Mutations in a minibinder against a Toprim domain-containing protein

Target, a Toprim domain-containing protein (possibly a single domain of it) from Candidatus Verstraetearchaeota: MKSYRYYLEMVNEIRSIIEEMNYNLSMVIVEGRNDEKVLRDFGLKIPVYRFRETGLPNFIFIEEITKKFKGKHITILLDFDEKGIEMANYLSRELESKGVKIDYHFRNTLGKLMIKEGIRHIEEISAIKRKAEI

Starting binder, 92 residues: NDLDSYDLDDPEDVEKLIDVLEVINKELKKMLKMGLSKKLKKIIKDMIMAVKKIIKILKKGKVKKHEQVQVKYYIEDYKLLVKRFKKEIASQ

Co-folded model of the target and the binder:
């Protein structure tokens, strides 16, 4: 059984990752509103684009992101299930081909922590914070 | 007409898919010449773009794995646009 100290340490680690994102990235793509809410609660301060909530065809979303973020560093934090991984890889390849600089470090680092806790959805990170509270 | 049924590792299926998409593209271009609303014309132009992106990939030769994923998502975009078009027609 993991202690609340373990979860407190993990919360601090996630907050540190988010703070590094604030300094190193121009924007984060997430799936939806709940994912953004969780990241904001952990201290994310940079712009967020909510991929699924736009209702846009994927290629139009890609064009809109490219127009605003060409030459800039962004990351993609979709869910870590099979479908989310495939979509993240697709968006990354398309955006990179158009001159957007995709960061993989923050996605991979956060993904490793989530897998360790047996969660695959970004919004589930909130449960770690709940477990760290007395 | 299930655009997802084609085996993109099979050159014969790729040629059949190209033929189907070229017909679709021709029909969509005819529809642009009709007296449609601005909103309907925008949806058709987006459909044409999705179809053209697929054809461009398929005509390059052997379709690589990542290109098969691109085609999959362009087909999904096309289907989304067809659904939007039908919904917009029904609302007029």
């Amino acid at each position: 059984m993991k202690s609340y100290r373990y979860y407190l340490e993990m919360v601090n680690e996630i907050r540190s990752i988010i703070e590094e994102m604030n300094y190193n990235l121009s924007m984060v793509i997430v799936e939806g509103r709940n994912d953004e809410k969780v990241l904001r609660d952990f201290g994310l301060k940079i712009p967020v684009y909510r991929f699924r909530e736009t209702g846009l065809p994927n290629f139009i979303f890609i064009e809109e992101i490219t127009k605003k973020f060409k030459g800039k560093h962004i990351t993609i934090l979709l869910d870590f299930d099979e479908k989310g991984i495939e979509m993240a890889n697709y968006l990354s390849r398309e955006l990179e081909s158009k001159g957007v600089k995709i960061d993989y470090h923050f996605r991979n680092t956060l993904g490793k922590l989530m897998i360790k806790e047996g969660i695959r959805h970004i919004e589930e990170i909130s449960a770690i914070k709940r477990k760290a509270e007395i | 007409n299930d655009l997802d049924s084609y085996d993109l590792d099979d050159p014969e299926d790729v040629e059949k898919l190209i033929d189907v998409l070229e017909v679709i593209n021709k029909e969509l271009k005819k529809m642009l010449k009709m007296g449609l609303s601005k909103k309907l014309k925008k949806i058709i132009k987006d459909m044409i773009m999705a179809v053209k992106k697929i054809i461009k990939i398929l005509k390059k030769g052997k379709v690589k794995k990542h290109e098969q994923v691109q085609v999959k998502y362009y087909i999904e975009d096309y289907k989304l646009l067809v659904k939007r078009f039908k919904k917009e027609i029904a609302s007029q």

The site on the target comprised a loop (Gly55, Leu56, Pro57), the helix following it (Asn58, Phe59, Ile60, Glu63) and another helical stretch (Lys83, Glu86, Met87, Tyr90, Arg93, Glu94). The binder's second helix lay against target Phe59 and Ile60, while its third ran across both the loop and the Tyr90 region.

All structures and effects on binding described here were computed, not measured. Each candidate was compared with the parent, the best design up to that point. Mutations always refer to the binder.

Candidate 1. Met49Glu replaced a second-helix methionine that rested on target Phe59. The mutation was predicted to be neutral, and the parent was kept. Glu49 still touched the ring but brought a negative charge near target Glu63, while binder Lys53 no longer sat near the like-charged target Lys98. These electrostatic changes may have offset each other.

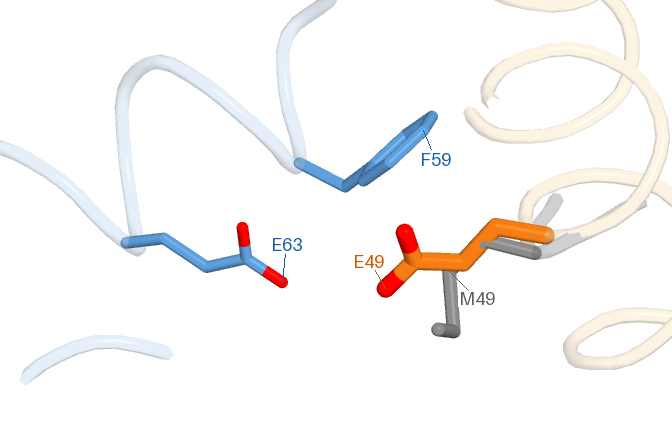
Met49Glu beside target Phe59 and Glu63, with the old side chain in gray, the new one in orange and target residues in blue. Only one of the repeated predictions is pictured each time, with dashes for its possible hydrogen bonds; a bond that most other predictions lack is treated as absent in the text.

Candidate 2. Met49Tyr put an aromatic ring at the same position against target Phe59. Computed binding went up, and this became the parent. Tyr49 kept the contact, whereas binder Ala50 and Lys53 left Phe59 and Lys53 again moved away from target Lys98. Tyrosine may have covered Phe59 better than methionine, without adding a negative charge near Glu63.

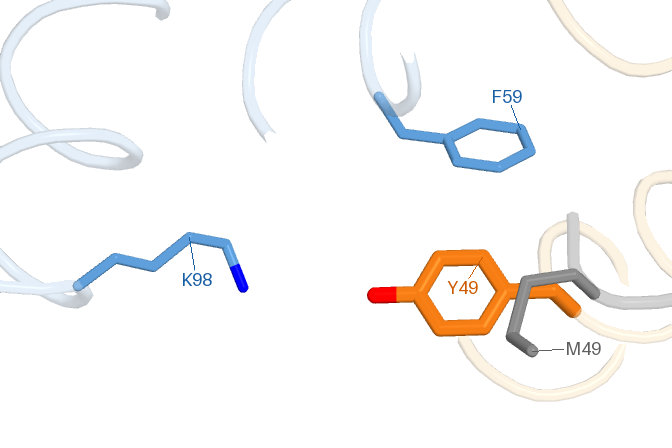
Met49Tyr with target Phe59 and Lys98.

Candidate 3. Asp46Leu and Lys53Phe were made together in the second helix. In the parent, Asp46 touched target Phe59 and Lys53 had no stable partner on the target. The pair was predicted to strengthen binding, and both mutations were carried forward. Leu46 lay against Phe59, while Phe53 made no lasting contact. Leucine plausibly suited this hydrophobic patch better than a carboxylate, but neither mutation was tested alone.

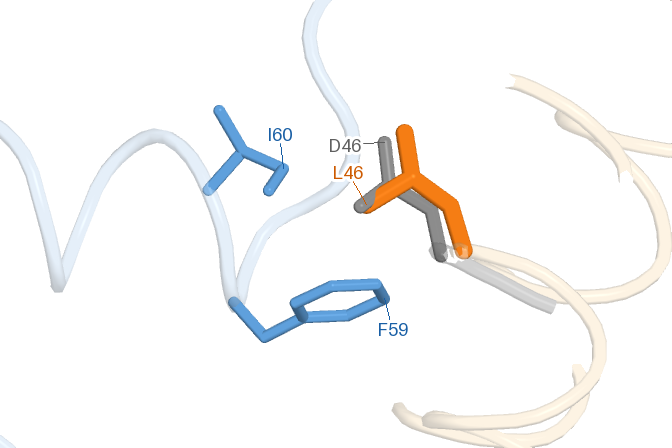
Asp46Leu with target Phe59 and Ile60.

Candidate 4. Asp77Phe changed a third-helix residue that sat against target Pro57, Asn58 and Phe59 and hydrogen-bonded to the backbone of Asn58 and Phe59. Predicted affinity decreased sharply, so the parent stayed. The binder could no longer be placed reliably on the target. Aspartate is well suited to the exposed backbone NH groups at the start of a helix, and a bulky ring with no hydrogen-bond acceptor probably could not substitute.

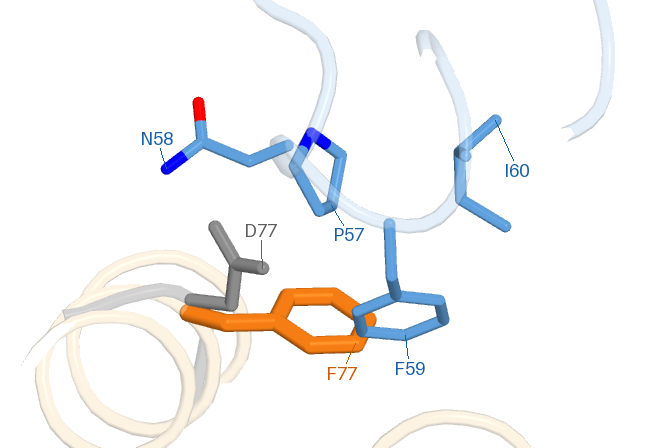
Asp77Phe overlaid on the parent's pose, with target Pro57, Asn58, Phe59 and Ile60.

Candidate 5. Tyr49Arg exchanged the ring lying on target Phe59 for a long, positively charged side chain. The result was a predicted gain, and the candidate became the parent. Arg49 stayed on Phe59 and formed a salt bridge with target Glu63, and binder Leu46 now also reached target Ile60. Arginine appeared to suit a spot where an aromatic ring and an acid lie side by side.

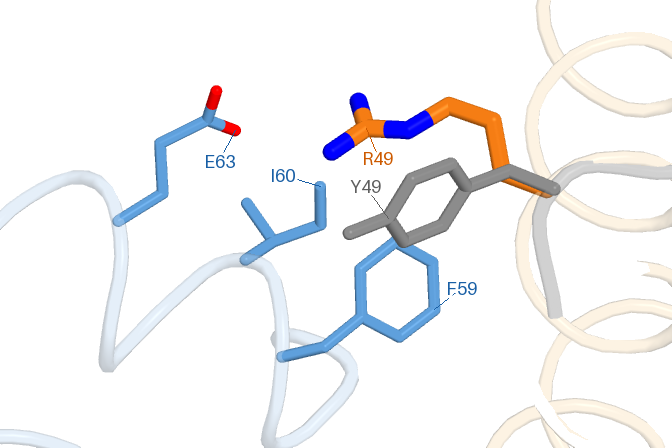
Tyr49Arg with target Phe59, Ile60 and Glu63.

Candidate 6. Ser91Lys altered the far end of the third helix, where the serine had no persistent contact with the target. Computed binding was essentially unchanged, and the mutation was not kept. Lys91 found no partner either, probably because it was too far from the site for its charge to matter.

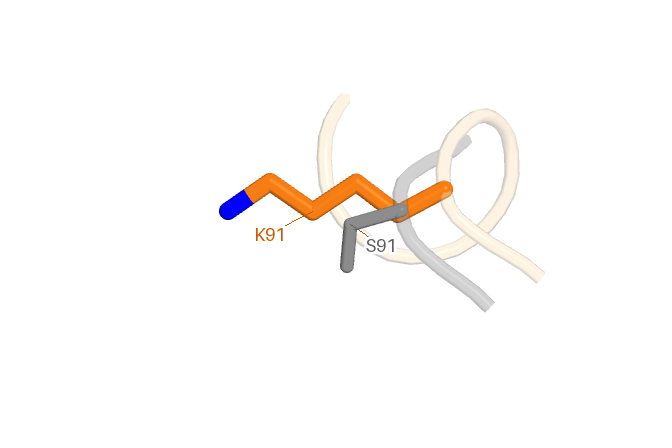
Ser91Lys, with no target residue near enough to be drawn.

Candidate 7. Leu80Tyr enlarged a third-helix side chain that leaned on target Pro57. It was predicted to be neutral, leaving the parent in place. Tyr80 touched both Pro57 and Gly55 and hydrogen-bonded to the Gly55 backbone, and binder Gln70 packed more closely with target Glu94. The position evidently had room for a ring, but the added contacts did not translate into a predicted gain.

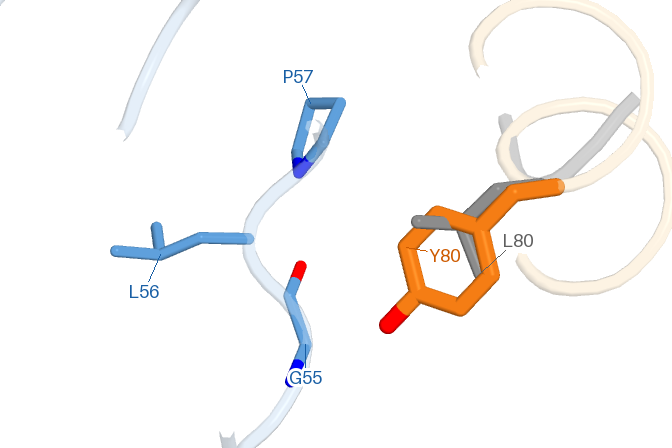
Leu80Tyr with target Gly55, Leu56 and Pro57.

Candidate 8. Tyr73Met and Asp77Val changed neighboring turns of the third helix. Tyr73 had lain against target Glu86, Met87 and Tyr90 and hydrogen-bonded to Glu86, while Asp77 had held the backbone of target Asn58 and Phe59. A large predicted loss followed, and the pair was dropped. No dependable arrangement of the complex emerged. Neither replacement could reproduce the original hydrogen bonds, although their separate contributions could not be resolved.

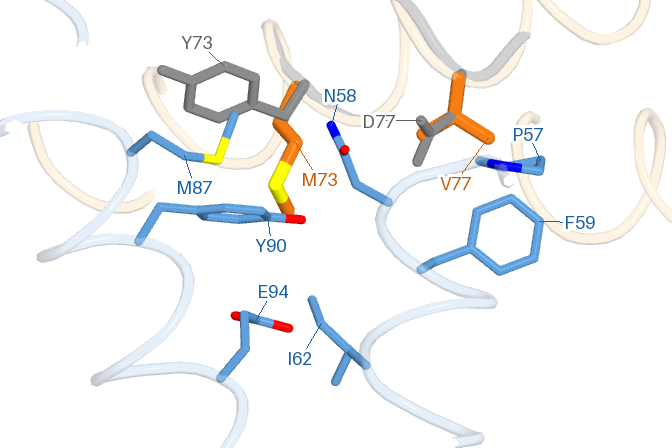
Tyr73Met and Asp77Val overlaid on the parent's pose, with target residues including Pro57, Asn58, Phe59, Met87 and Tyr90.

Candidate 9. Tyr73Glu put an acid in place of the ring that met target Glu86, Met87 and Tyr90. It was predicted to weaken binding greatly and was not retained. Glu73 still touched Tyr90 and hydrogen-bonded to target Asn58, but the contacts with Glu86 and Met87 disappeared, as did the salt bridge from binder Lys72 to Glu86. The likely causes were lost ring packing and a negative charge where Glu86 had accepted a hydrogen bond.

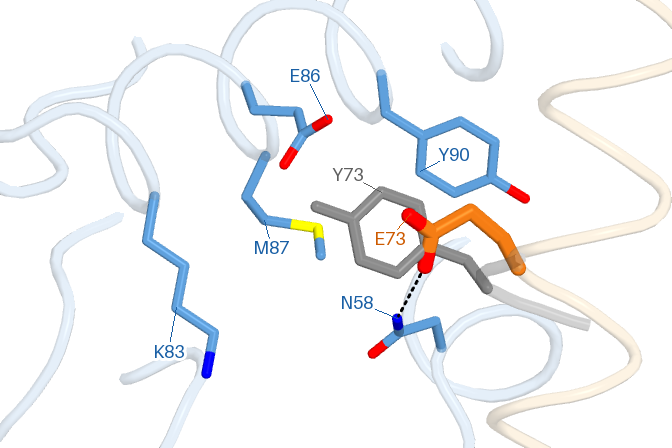
Tyr73Glu with target Asn58, Lys83, Glu86, Met87 and Tyr90.

Candidate 10. Tyr74Gln replaced the third-helix tyrosine that pressed against target Phe59. Computed binding went down steeply, and the parent was kept. Gln74 only grazed target Phe59 and Tyr90. A flexible polar side chain apparently could not supply the broad surface that the ring had offered.

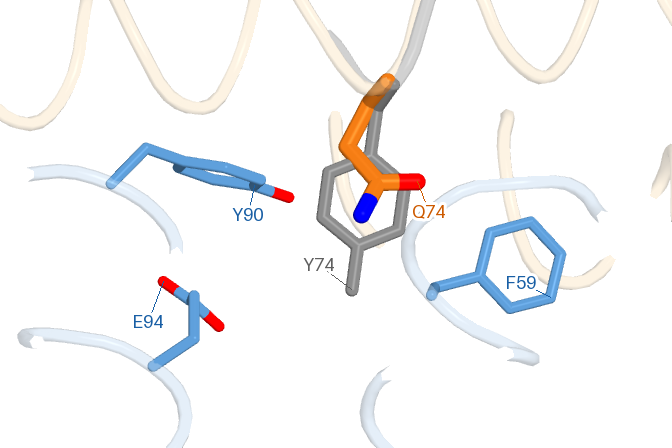
Tyr74Gln with target Phe59, Tyr90 and Glu94.

Candidate 11. Asp77Gln substituted a longer, uncharged amide for the aspartate bonded to the backbone of target Asn58 and Phe59. This was predicted to be strongly deleterious and was set aside. The binder's position on the target became uncertain. Glutamine can accept hydrogen bonds, so polarity alone seemed insufficient, and aspartate's charge, its short reach or both probably mattered.

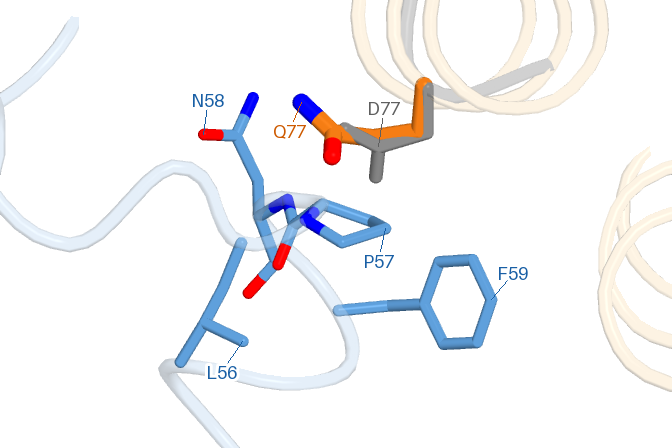
Asp77Gln overlaid on the parent's pose, with target Leu56, Pro57, Asn58 and Phe59.

Candidate 12. Tyr73Ile removed the ring beside target Glu86, Met87 and Tyr90, and Asp77Glu lengthened the acid facing target Asn58 and Phe59. Predicted affinity decreased markedly, and neither mutation was kept. The model gave no trustworthy binding mode. Retaining the charge at position 77 was not enough in this combination, but the loss of Tyr73 might have explained the result by itself.

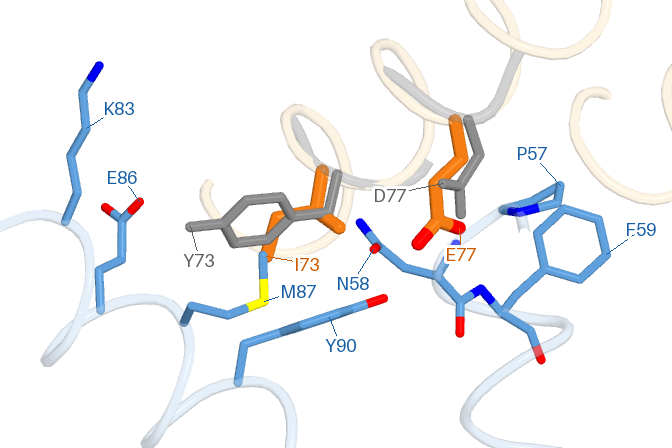
Tyr73Ile and Asp77Glu overlaid on the parent's pose, with target residues including Asn58, Phe59, Glu86, Met87 and Tyr90.

Candidate 13. Asp77Phe was made again, now in the parent carrying Arg49, where Asp77 still bonded to the backbone of target Asn58 and Phe59. Computed binding again went down drastically, and the parent stood. As before, the binder had no well-defined placement, suggesting that Arg49 could not compensate for the missing backbone hydrogen bonds.

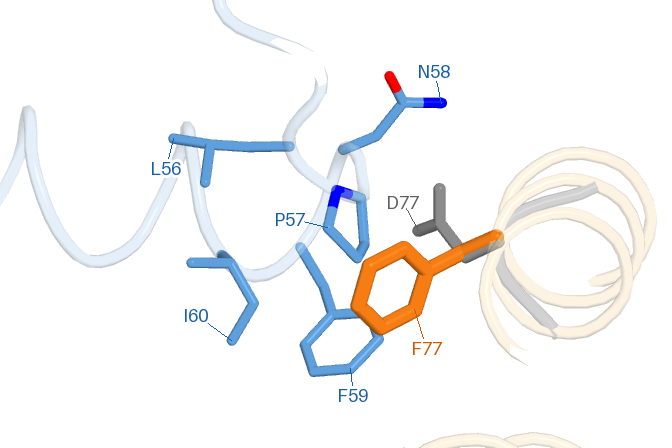
Asp77Phe overlaid on the parent's pose, with target Leu56 through Ile60.

Candidate 14. Arg49Lys was combined with Ile55Lys in the second helix. Arg49 had rested on target Phe59 and paired with Glu63, whereas binder Ile55 had no regular contact with the target. The combination was predicted to weaken binding and was discarded. Lys49 preserved both interactions, and Lys55 made none. Binder Phe53 gained contact with target Phe59, while binder Val69 lost contact with target Tyr90. These shifts did not show which mutation was responsible.

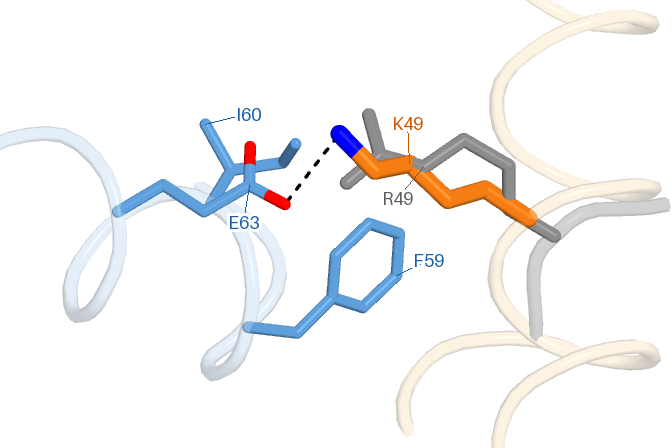
Arg49Lys with target Phe59, Ile60 and Glu63.

Candidate 15. Gln70Val and Asp77Tyr both fell in the third helix. Gln70 had lain on target Tyr90 and hydrogen-bonded to Glu94, and Asp77 had engaged the backbone of target Asn58 and Phe59. The outcome was a severe predicted loss, so the parent remained. The complex could not be modelled with confidence. Given the earlier single mutations, removing Asp77 was probably sufficient, leaving the effect of Gln70Val unknown.

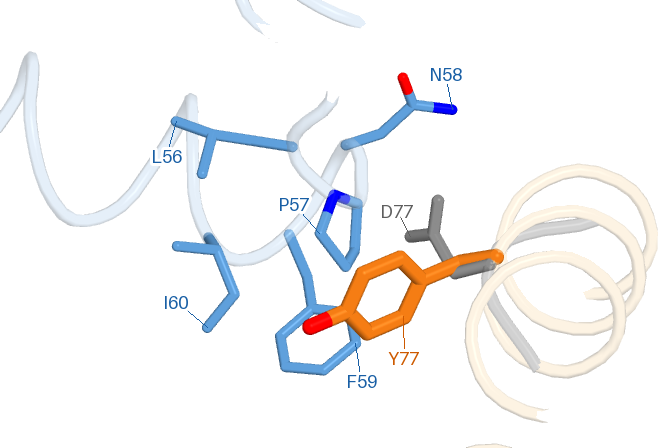
Asp77Tyr overlaid on the parent's pose, with target Leu56 through Ile60.

Candidate 16. Asp77Thr placed a small hydroxyl-bearing residue where the carboxylate had met the backbone of target Asn58 and Phe59. Predicted affinity decreased substantially, and the mutation was dropped. Once more, no reliable docked structure was obtained. Because a small polar residue also fared poorly, bulk alone was unlikely to explain the losses at this position.

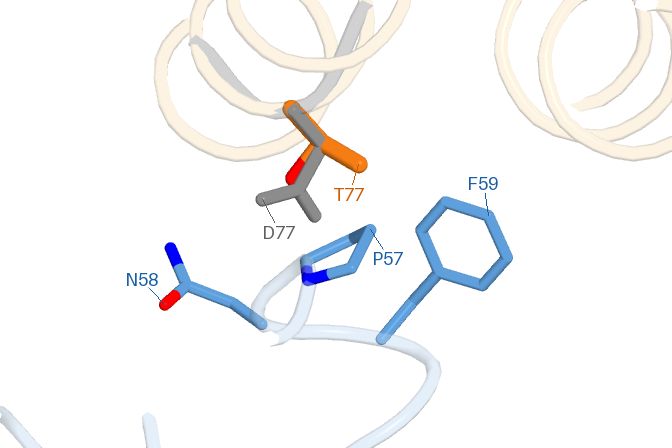
Asp77Thr overlaid on the parent's pose, with target Pro57, Asn58 and Phe59.

Candidate 17. Arg49Lys was made alone, changing the basic group that lay between target Phe59 and Glu63. It was predicted to be deleterious, and arginine was retained. Lys49 kept both the packing and the salt bridge, so the contacts did not explain the difference. Arginine's flat guanidinium may fit the ring and the carboxylate better than lysine's amine. This mutation could also have accounted for the loss in candidate 14.

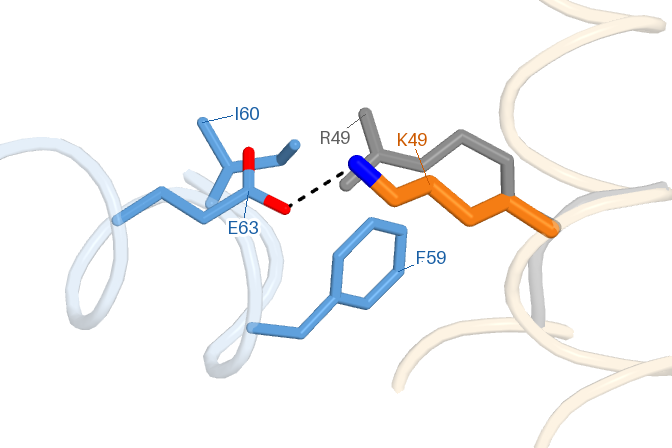
Arg49Lys with target Phe59, Ile60 and Glu63.

Candidate 18. Arg49Ile and Tyr74Asn replaced residues that met target Phe59 from different helices, with Arg49 also pairing with Glu63. Computed binding went down by a wide margin, and the parent was kept. Ile49 had no sustained contact, and Asn74 merely brushed target Tyr90. Both had left Phe59 and the salt bridge was gone, which probably explained the loss, though the share of each mutation was unclear.

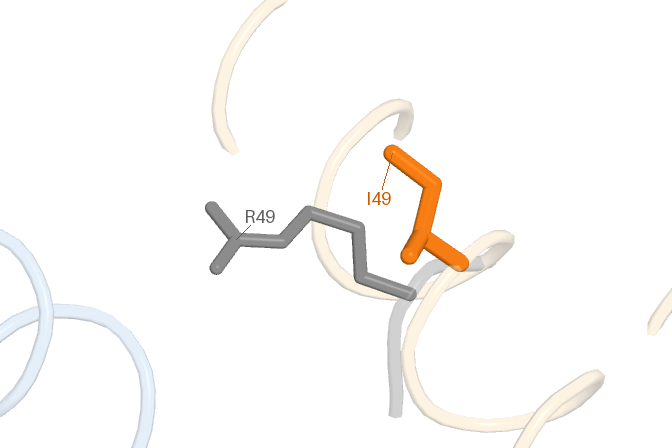
Arg49Ile, with the parent binder overlaid on the new pose and no target residue near enough to be drawn.

The best design overall was candidate 5, which differed from the start by Asp46Leu, Met49Arg and Lys53Phe. Its interface was modelled with confidence, and its predicted binding was much stronger than that of the starting binder.

Final sequence: NDLDSYDLDDPEDVEKLIDVLEVINKELKKMLKMGLSKKLKKIIKLMIRAVKFIIKILKKGKVKKHEQVQVKYYIEDYKLLVKRFKKEIASQ

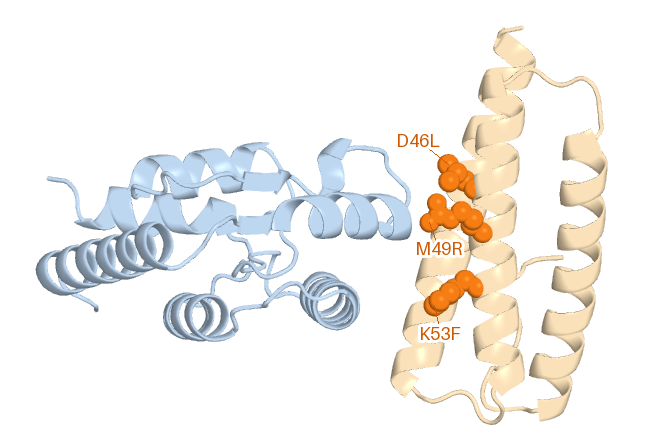
The final complex, with the target in pale blue, the binder in pale orange and the side chains that differ from the start as orange spheres.

The predictions favored a third helix that kept Asp77 against the backbone of target Asn58 and Phe59, Tyr73 against target Glu86, Met87 and Tyr90, and Tyr74 against target Phe59. Around these, binder His66, Gln70, Lys72 and Arg84 made polar contacts with target Arg93, Glu94, Glu86 and the Gly55 backbone, respectively, although none was mutated alone. Position 80 accepted leucine or tyrosine beside target Pro57, and lysine at the remote position 91 made no predicted difference.

The predicted gains all came from the second helix, around target Phe59. Arginine was favored at position 49, where it could cover the ring and reach Glu63. Leucine at 46 lay on target Phe59 and Ile60, though its predicted benefit was never separated from that of Phe53. The predictions argued against lysine in place of Arg49, and far more strongly against an acid at 73, exchanging the ring at 74 for an amide, or any of the tested replacements for Asp77.